The surface this nanobody covers is a patch of β-strands rich in tyrosines, bordered by loops and a short stretch of helix. It belongs to a bacterial YafQ family toxin from a type II toxin-antitoxin system.

Target sequence: MYELIYASKFKKDVKLCQKRNYDFSEFKKIISELESTGEASAKYRPHTLSGDYAGCWECHIKPDWLLIWYYVDGNTIYLARTGTHSDLFK

Starting nanobody: QVQLVESGGALVQPGGSLRLSCAASGFISRRSYFRWYRQAPGKEREWVATIFVRDDPTAYEDSVKGRFTISRDDARNTVYLQMNSLKPEDTAVYYCAKGELGPTPGSSKRSWGQGTQVTVSS

Every structure and shift in binding described here comes from a computer model, with nothing measured at the bench. Each design makes one change to the template, meaning the best design so far. Residues are numbered sequentially along each chain, not by an antibody scheme.

## Design 1: P57T

Q: What happens when threonine replaces proline in CDR2?

A: P57T outperforms the starting nanobody in silico. The proline rests against target I5 and A7. Threonine gives up I5 but keeps A7, and it hydrogen-bonds to both the backbone and side chain of target S8. Proline cannot donate a hydrogen bond, which probably explains threonine's advantage at this polar spot. This design becomes the template.

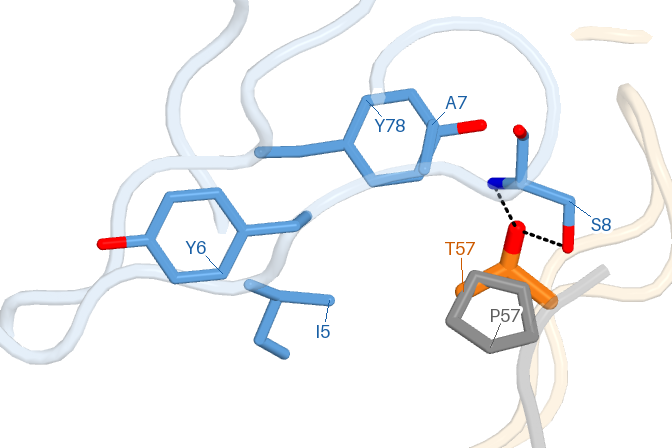
P57T beside target I5, A7 and S8, with the old side chain in gray, the new one in orange and target residues in blue. Dashes in these pictures mark polar contacts in a single prediction; some don't hold up in repeat predictions, and the text doesn't count them.

## Design 2: L101D

Q: How does aspartate fare in place of this CDR3 leucine?

A: Predicted binding is far weaker with L101D. The leucine lies against target Y70 and Y78, whereas the variant cannot be placed on the target with confidence. A plausible cause is the cost of stripping water from a negative charge beside aromatic rings.

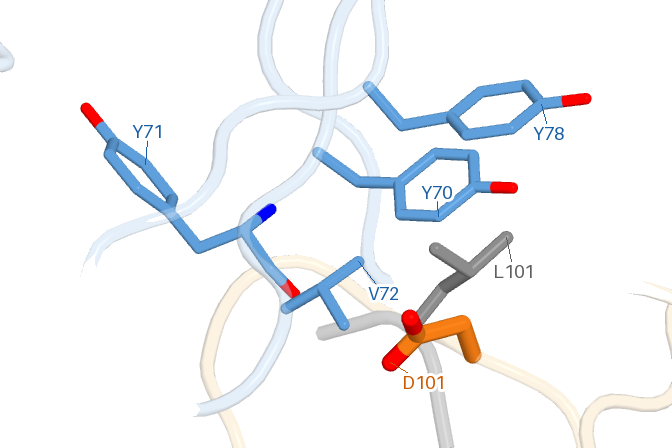
L101D with target Y70, V72 and Y78.

## Design 3: R54D

Q: What does reversing a charge in CDR2 do?

A: R54D raises predicted affinity. Arginine contacts target Y70 and Y78 and hydrogen-bonds to Y70. Aspartate instead forms a salt bridge with target K9 and a hydrogen bond to Y78. Binder D55 also engages K9, and binder R110 settles against target D73. An acid seems the better match for the nearby lysine, and the change carries forward.

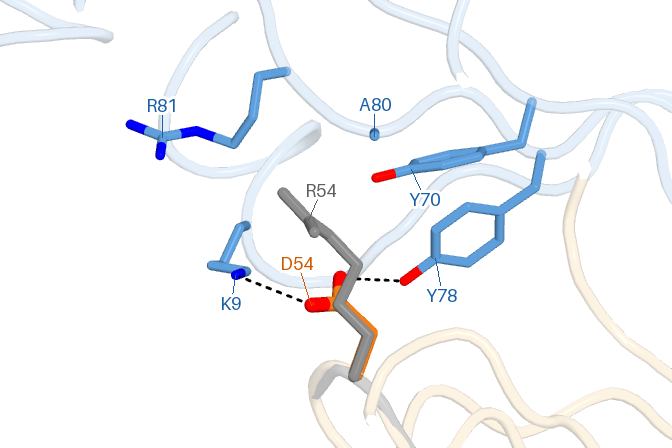
R54D among target K9, Y70 and Y78.

## Design 4: R110L

Q: What if an arginine in CDR3 becomes leucine?

A: R110L scores above the template. The salt bridge from this position to target D73 disappears, but leucine still leans on that residue. Binder S108 now touches D73 too, and binder D54 fits against target Y78. Since binder R35 already pairs with D73, another positive charge may be unnecessary. The template now carries P57T/R54D/R110L.

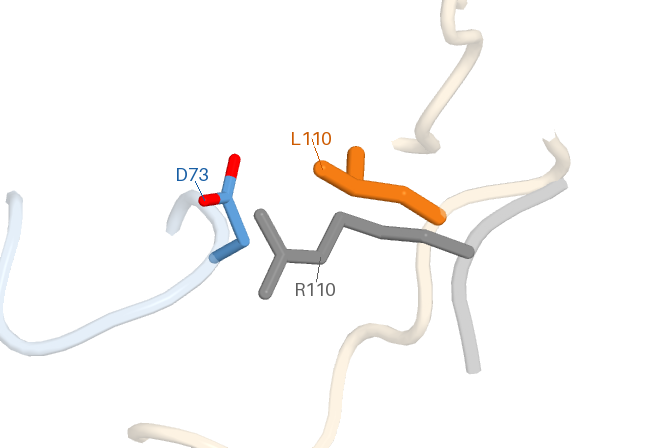
R110L next to target D73.

## Design 5: R35Y

Q: How does tyrosine compare with arginine at this CDR1 position?

A: R35Y underperforms in silico by a wide margin. The arginine makes a salt bridge with target D73, which a neutral tyrosine cannot reproduce. The variant has no reliably modelled binding arrangement, so lost charge pairing and an awkwardly bulky ring are only possible explanations.

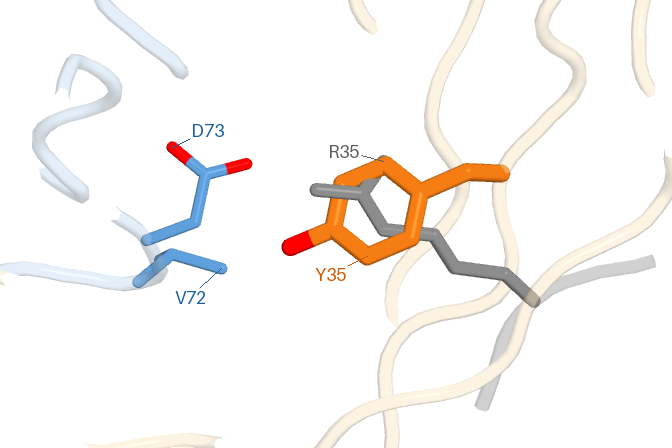
R35Y near target V72 and D73.

## Design 6: S108V

Q: What comes of swapping a CDR3 serine for valine?

A: S108V leaves predicted binding about the same. Serine touches target D73, and valine extends that contact to V72. Meanwhile, binder R31 loses its hydrogen bond to the target A54 backbone, and binder P105 loses contact with target Y2. The gain and losses may offset each other, and the template keeps serine.

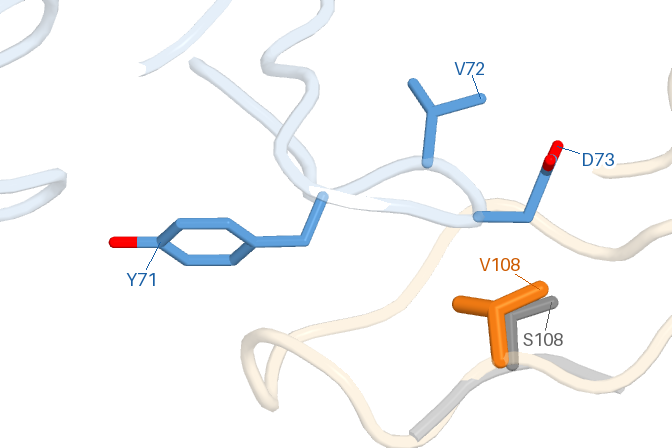
S108V alongside target Y71, V72 and D73.

## Design 7: K109S

Q: And if the neighbouring lysine becomes serine?

A: K109S scores about level with the template. Neither side chain makes lasting contact with the target, which probably explains why the lost length and charge matter so little. Lysine stays.

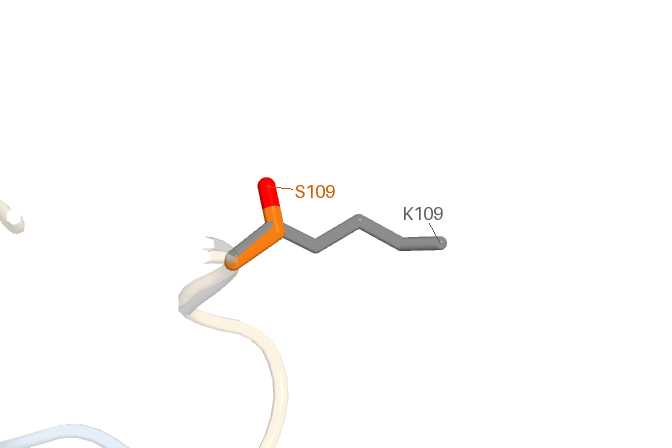
K109S, with no target residue close enough to be drawn.

## Design 8: R31P

Q: What is the effect of putting proline into CDR1?

A: Predicted affinity is lower with R31P. Arginine hydrogen-bonds to the target backbone at D52 and A54 and lies against A54 and Y70. Proline keeps only the Y70 contact. Binder T57 picks up target Y78, but the salt bridge between binder D54 and target K9 is lost. That more distant loss suggests the rigid proline disturbs how the loops sit.

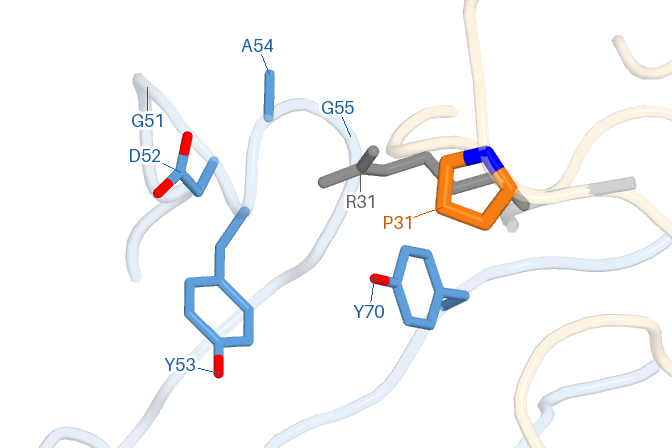
R31P facing target D52, A54 and Y70.

## Design 9: G102D

Q: What happens when a CDR3 glycine gains an acidic side chain?

A: G102D scores below the template. Its backbone hydrogen bond with the backbone of target Y71 survives, although binder P105 no longer reaches target Y2. The contacts explain little beyond that. Glycine may allow a loop shape or close approach that suits aspartate less well.

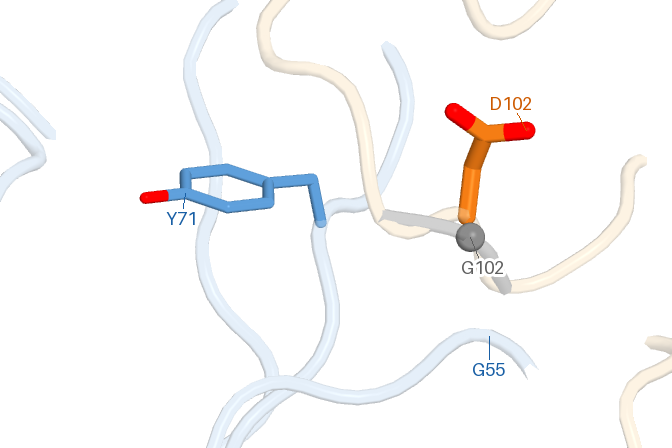
G102D with target G55 and Y71.

## Design 10: T57G

Q: How does glycine compare with the threonine now in CDR2?

A: T57G weakens predicted binding. The contact with target A7 and the hydrogen bonds to S8 give way to a glancing touch on S8. Nearby, binder F52 loses target V72, while binder D54 and D55 lose their salt bridge and hydrogen bond, respectively, to target K9. Threonine appears to help hold the rest of CDR2 in place.

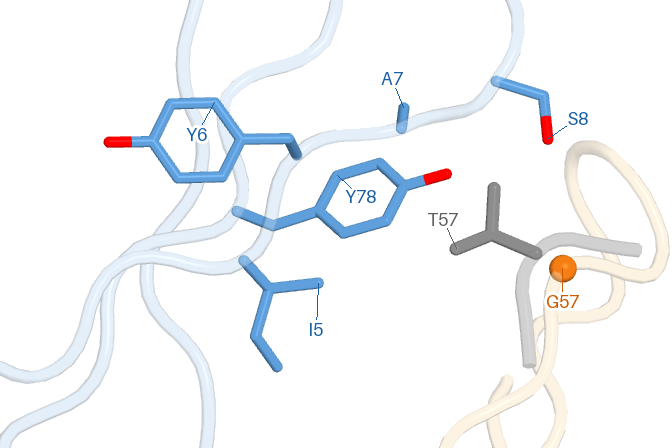
T57G beside target A7 and S8.

## Design 11: S108K

Q: What does a long, positive side chain do at position 108?

A: Predicted affinity is essentially unchanged with S108K. Lysine stretches along target Y71, V72 and D73, where serine meets only D73, but it forms no salt bridge. As with valine, covering more of this surface brings no clear benefit, and the change is not kept.

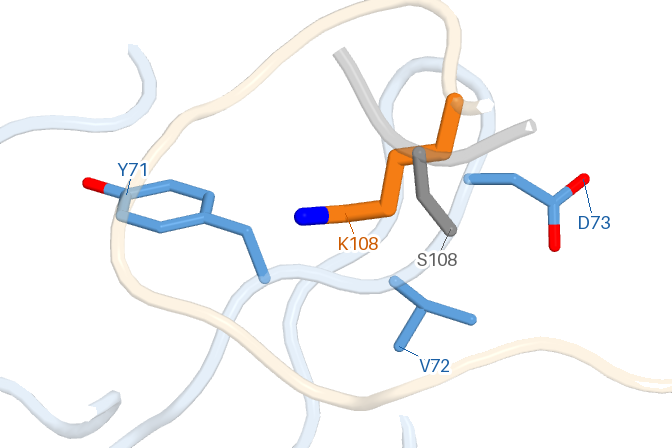
S108K alongside target Y71, V72 and D73.

## Design 12: L101G

Q: What if position 101 has no side chain at all?

A: L101G roughly matches the template in silico. Leucine's packing against target Y70 and Y78 goes, and glycine only grazes Y70, Y71 and V72. Binder D54 also stops packing against Y78. In possible compensation, binder R30 gains a hydrogen bond to the target D52 backbone, and binder R31 reaches target G55. Leucine stays in the template, though it looks dispensable.

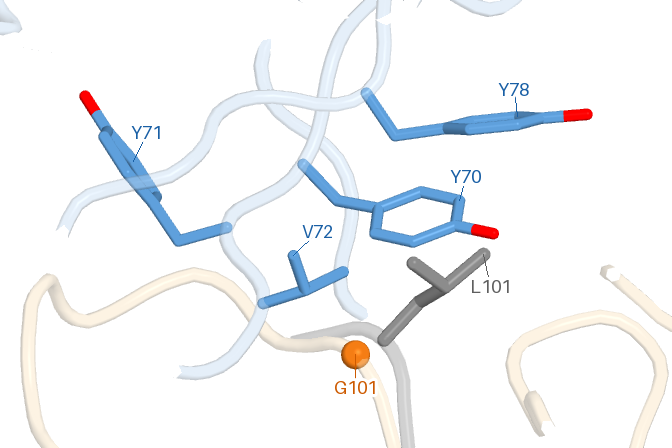
L101G near target Y70, Y71, V72 and Y78.

## Design 13: F52Y

Q: What does adding a hydroxyl to this CDR2 ring do?

A: F52Y makes no clear difference to predicted binding. Both rings sit against target I5, V72 and Y78, and the hydroxyl adds no hydrogen bond to the target. The shared aromatic ring seems to be what suits this hydrophobic patch. Phenylalanine remains.

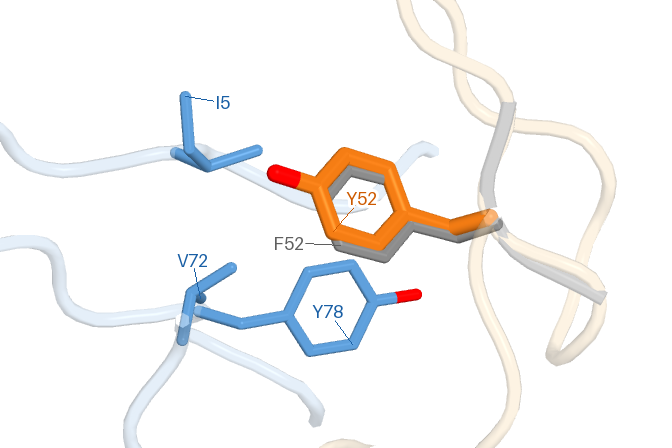
F52Y with target I5, V72 and Y78.

## Design 14: L101M

Q: How does methionine fare in place of leucine?

A: L101M scores on a par with the template. Methionine preserves the contacts with target Y70 and Y78 and adds V72. Being flexible, nonpolar and similar in size, it can plausibly fill the same space as leucine, which the template retains.

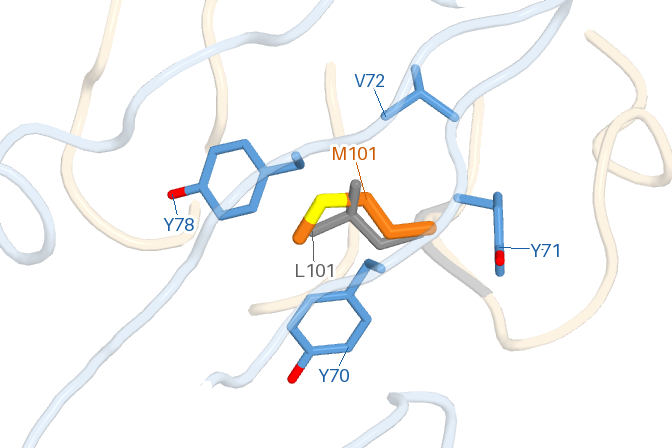
L101M among target Y70, V72 and Y78.

## Design 15: L101V

Q: And valine at the same position?

A: L101V underperforms in silico. The shorter side chain reaches target Y70 but not Y78. Binder D54 also loses its hydrogen bond and packing with Y78, although binder T57 gains contact there. Since glycine is tolerated, shortness alone is an unlikely cause. Valine's branching next to the backbone may fit this loop poorly.

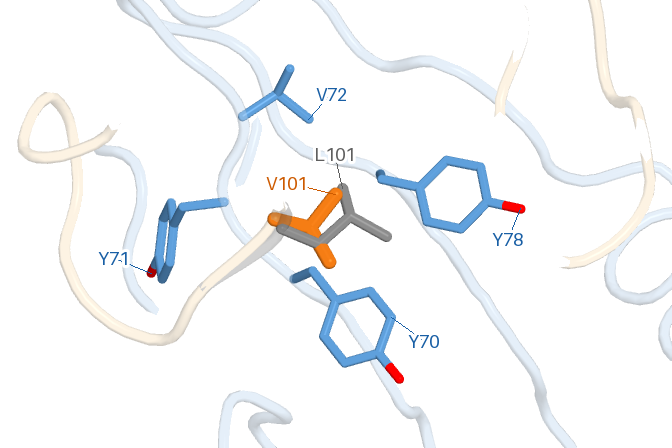
L101V beside target Y70 and Y78.

## Design 16: R31A

Q: What follows from trimming this CDR1 arginine to alanine?

A: Predicted affinity holds about steady with R31A. Alanine has no persistent target contact, so arginine's interactions with target D52, A54 and Y70 vanish at little apparent cost. This suggests that the trouble with R31P comes from proline itself more than from the missing arginine. The template keeps R31.

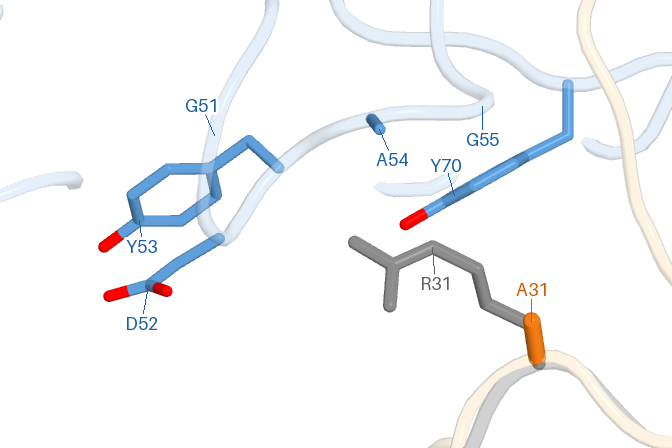
R31A facing target D52, A54 and Y70.

## Design 17: R35K

Q: How does lysine compare with arginine at position 35?

A: R35K performs much like the template in silico. Lysine maintains the salt bridge with target D73. Set beside the tyrosine result, this points to positive charge as the feature that matters, with some freedom in side-chain shape. Arginine is retained.

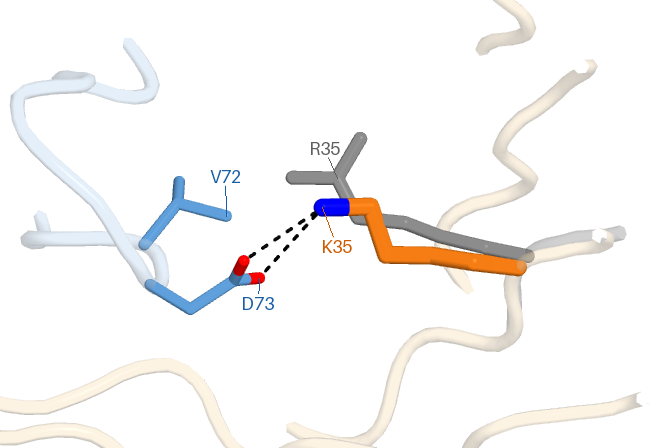
R35K near target V72 and D73.

## Design 18: L101Q

Q: What does a neutral, polar side chain do at position 101?

A: Predicted binding is weaker with L101Q. Glutamine still lies against target Y70 and Y78, but binder D54 loses its packing with Y78. Binder R31 trades its hydrogen bond to the target A54 backbone for one to Y70. These shifts give no clear explanation, though partly burying an amide against the rings may cost a milder version of the penalty suspected for aspartate.

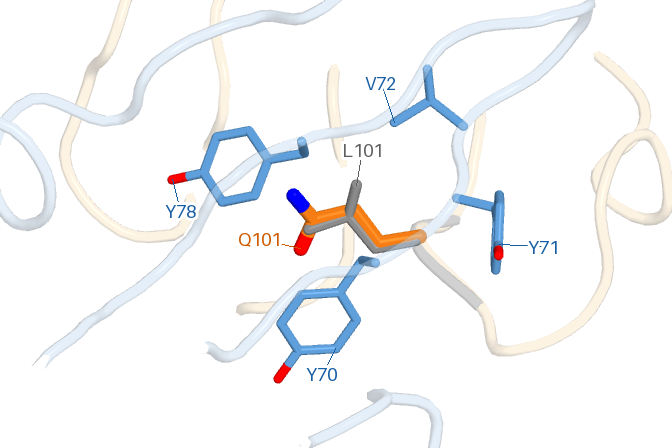
L101Q with target Y70 and Y78.

## The overall best design

P57T/R54D/R110L ranks highest and scores far above the starting nanobody, with a confidently predicted interface.

Final sequence: QVQLVESGGALVQPGGSLRLSCAASGFISRRSYFRWYRQAPGKEREWVATIFVDDDTTAYEDSVKGRFTISRDDARNTVYLQMNSLKPEDTAVYYCAKGELGPTPGSSKLSWGQGTQVTVSS

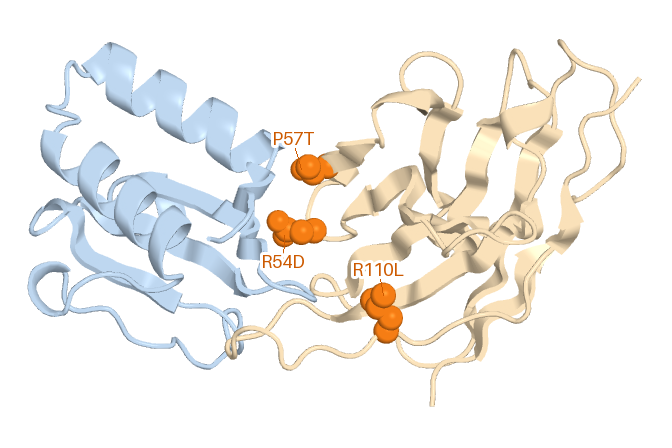
The whole final complex, with the target in pale blue, the binder in pale orange and the side chains changed by P57T/R54D/R110L as orange spheres.

## What this target wants

Around target D73, the predictions favor a positive side chain at binder position 35, either arginine or lysine, and strongly disfavor tyrosine. At binder position 110, leucine is preferred to another arginine. Binder Y33 also hydrogen-bonds to D73, though no design tests it.

Along target A7, S8 and K9, they favor polar partners in CDR2: threonine over proline or glycine at 57, and aspartate over arginine at 54. Either phenylalanine or tyrosine at binder position 52 covers target I5, V72 and Y78.

Against target Y70 and Y78, binder position 101 accepts leucine, methionine or even glycine, while valine, glutamine and especially aspartate lower predicted affinity. The predictions also favor keeping glycine over aspartate at binder position 102, whose backbone pairs with target Y71, and avoiding proline at binder position 31, where alanine is tolerated. Binder positions 108 and 109 accept the changes tried with little predicted effect.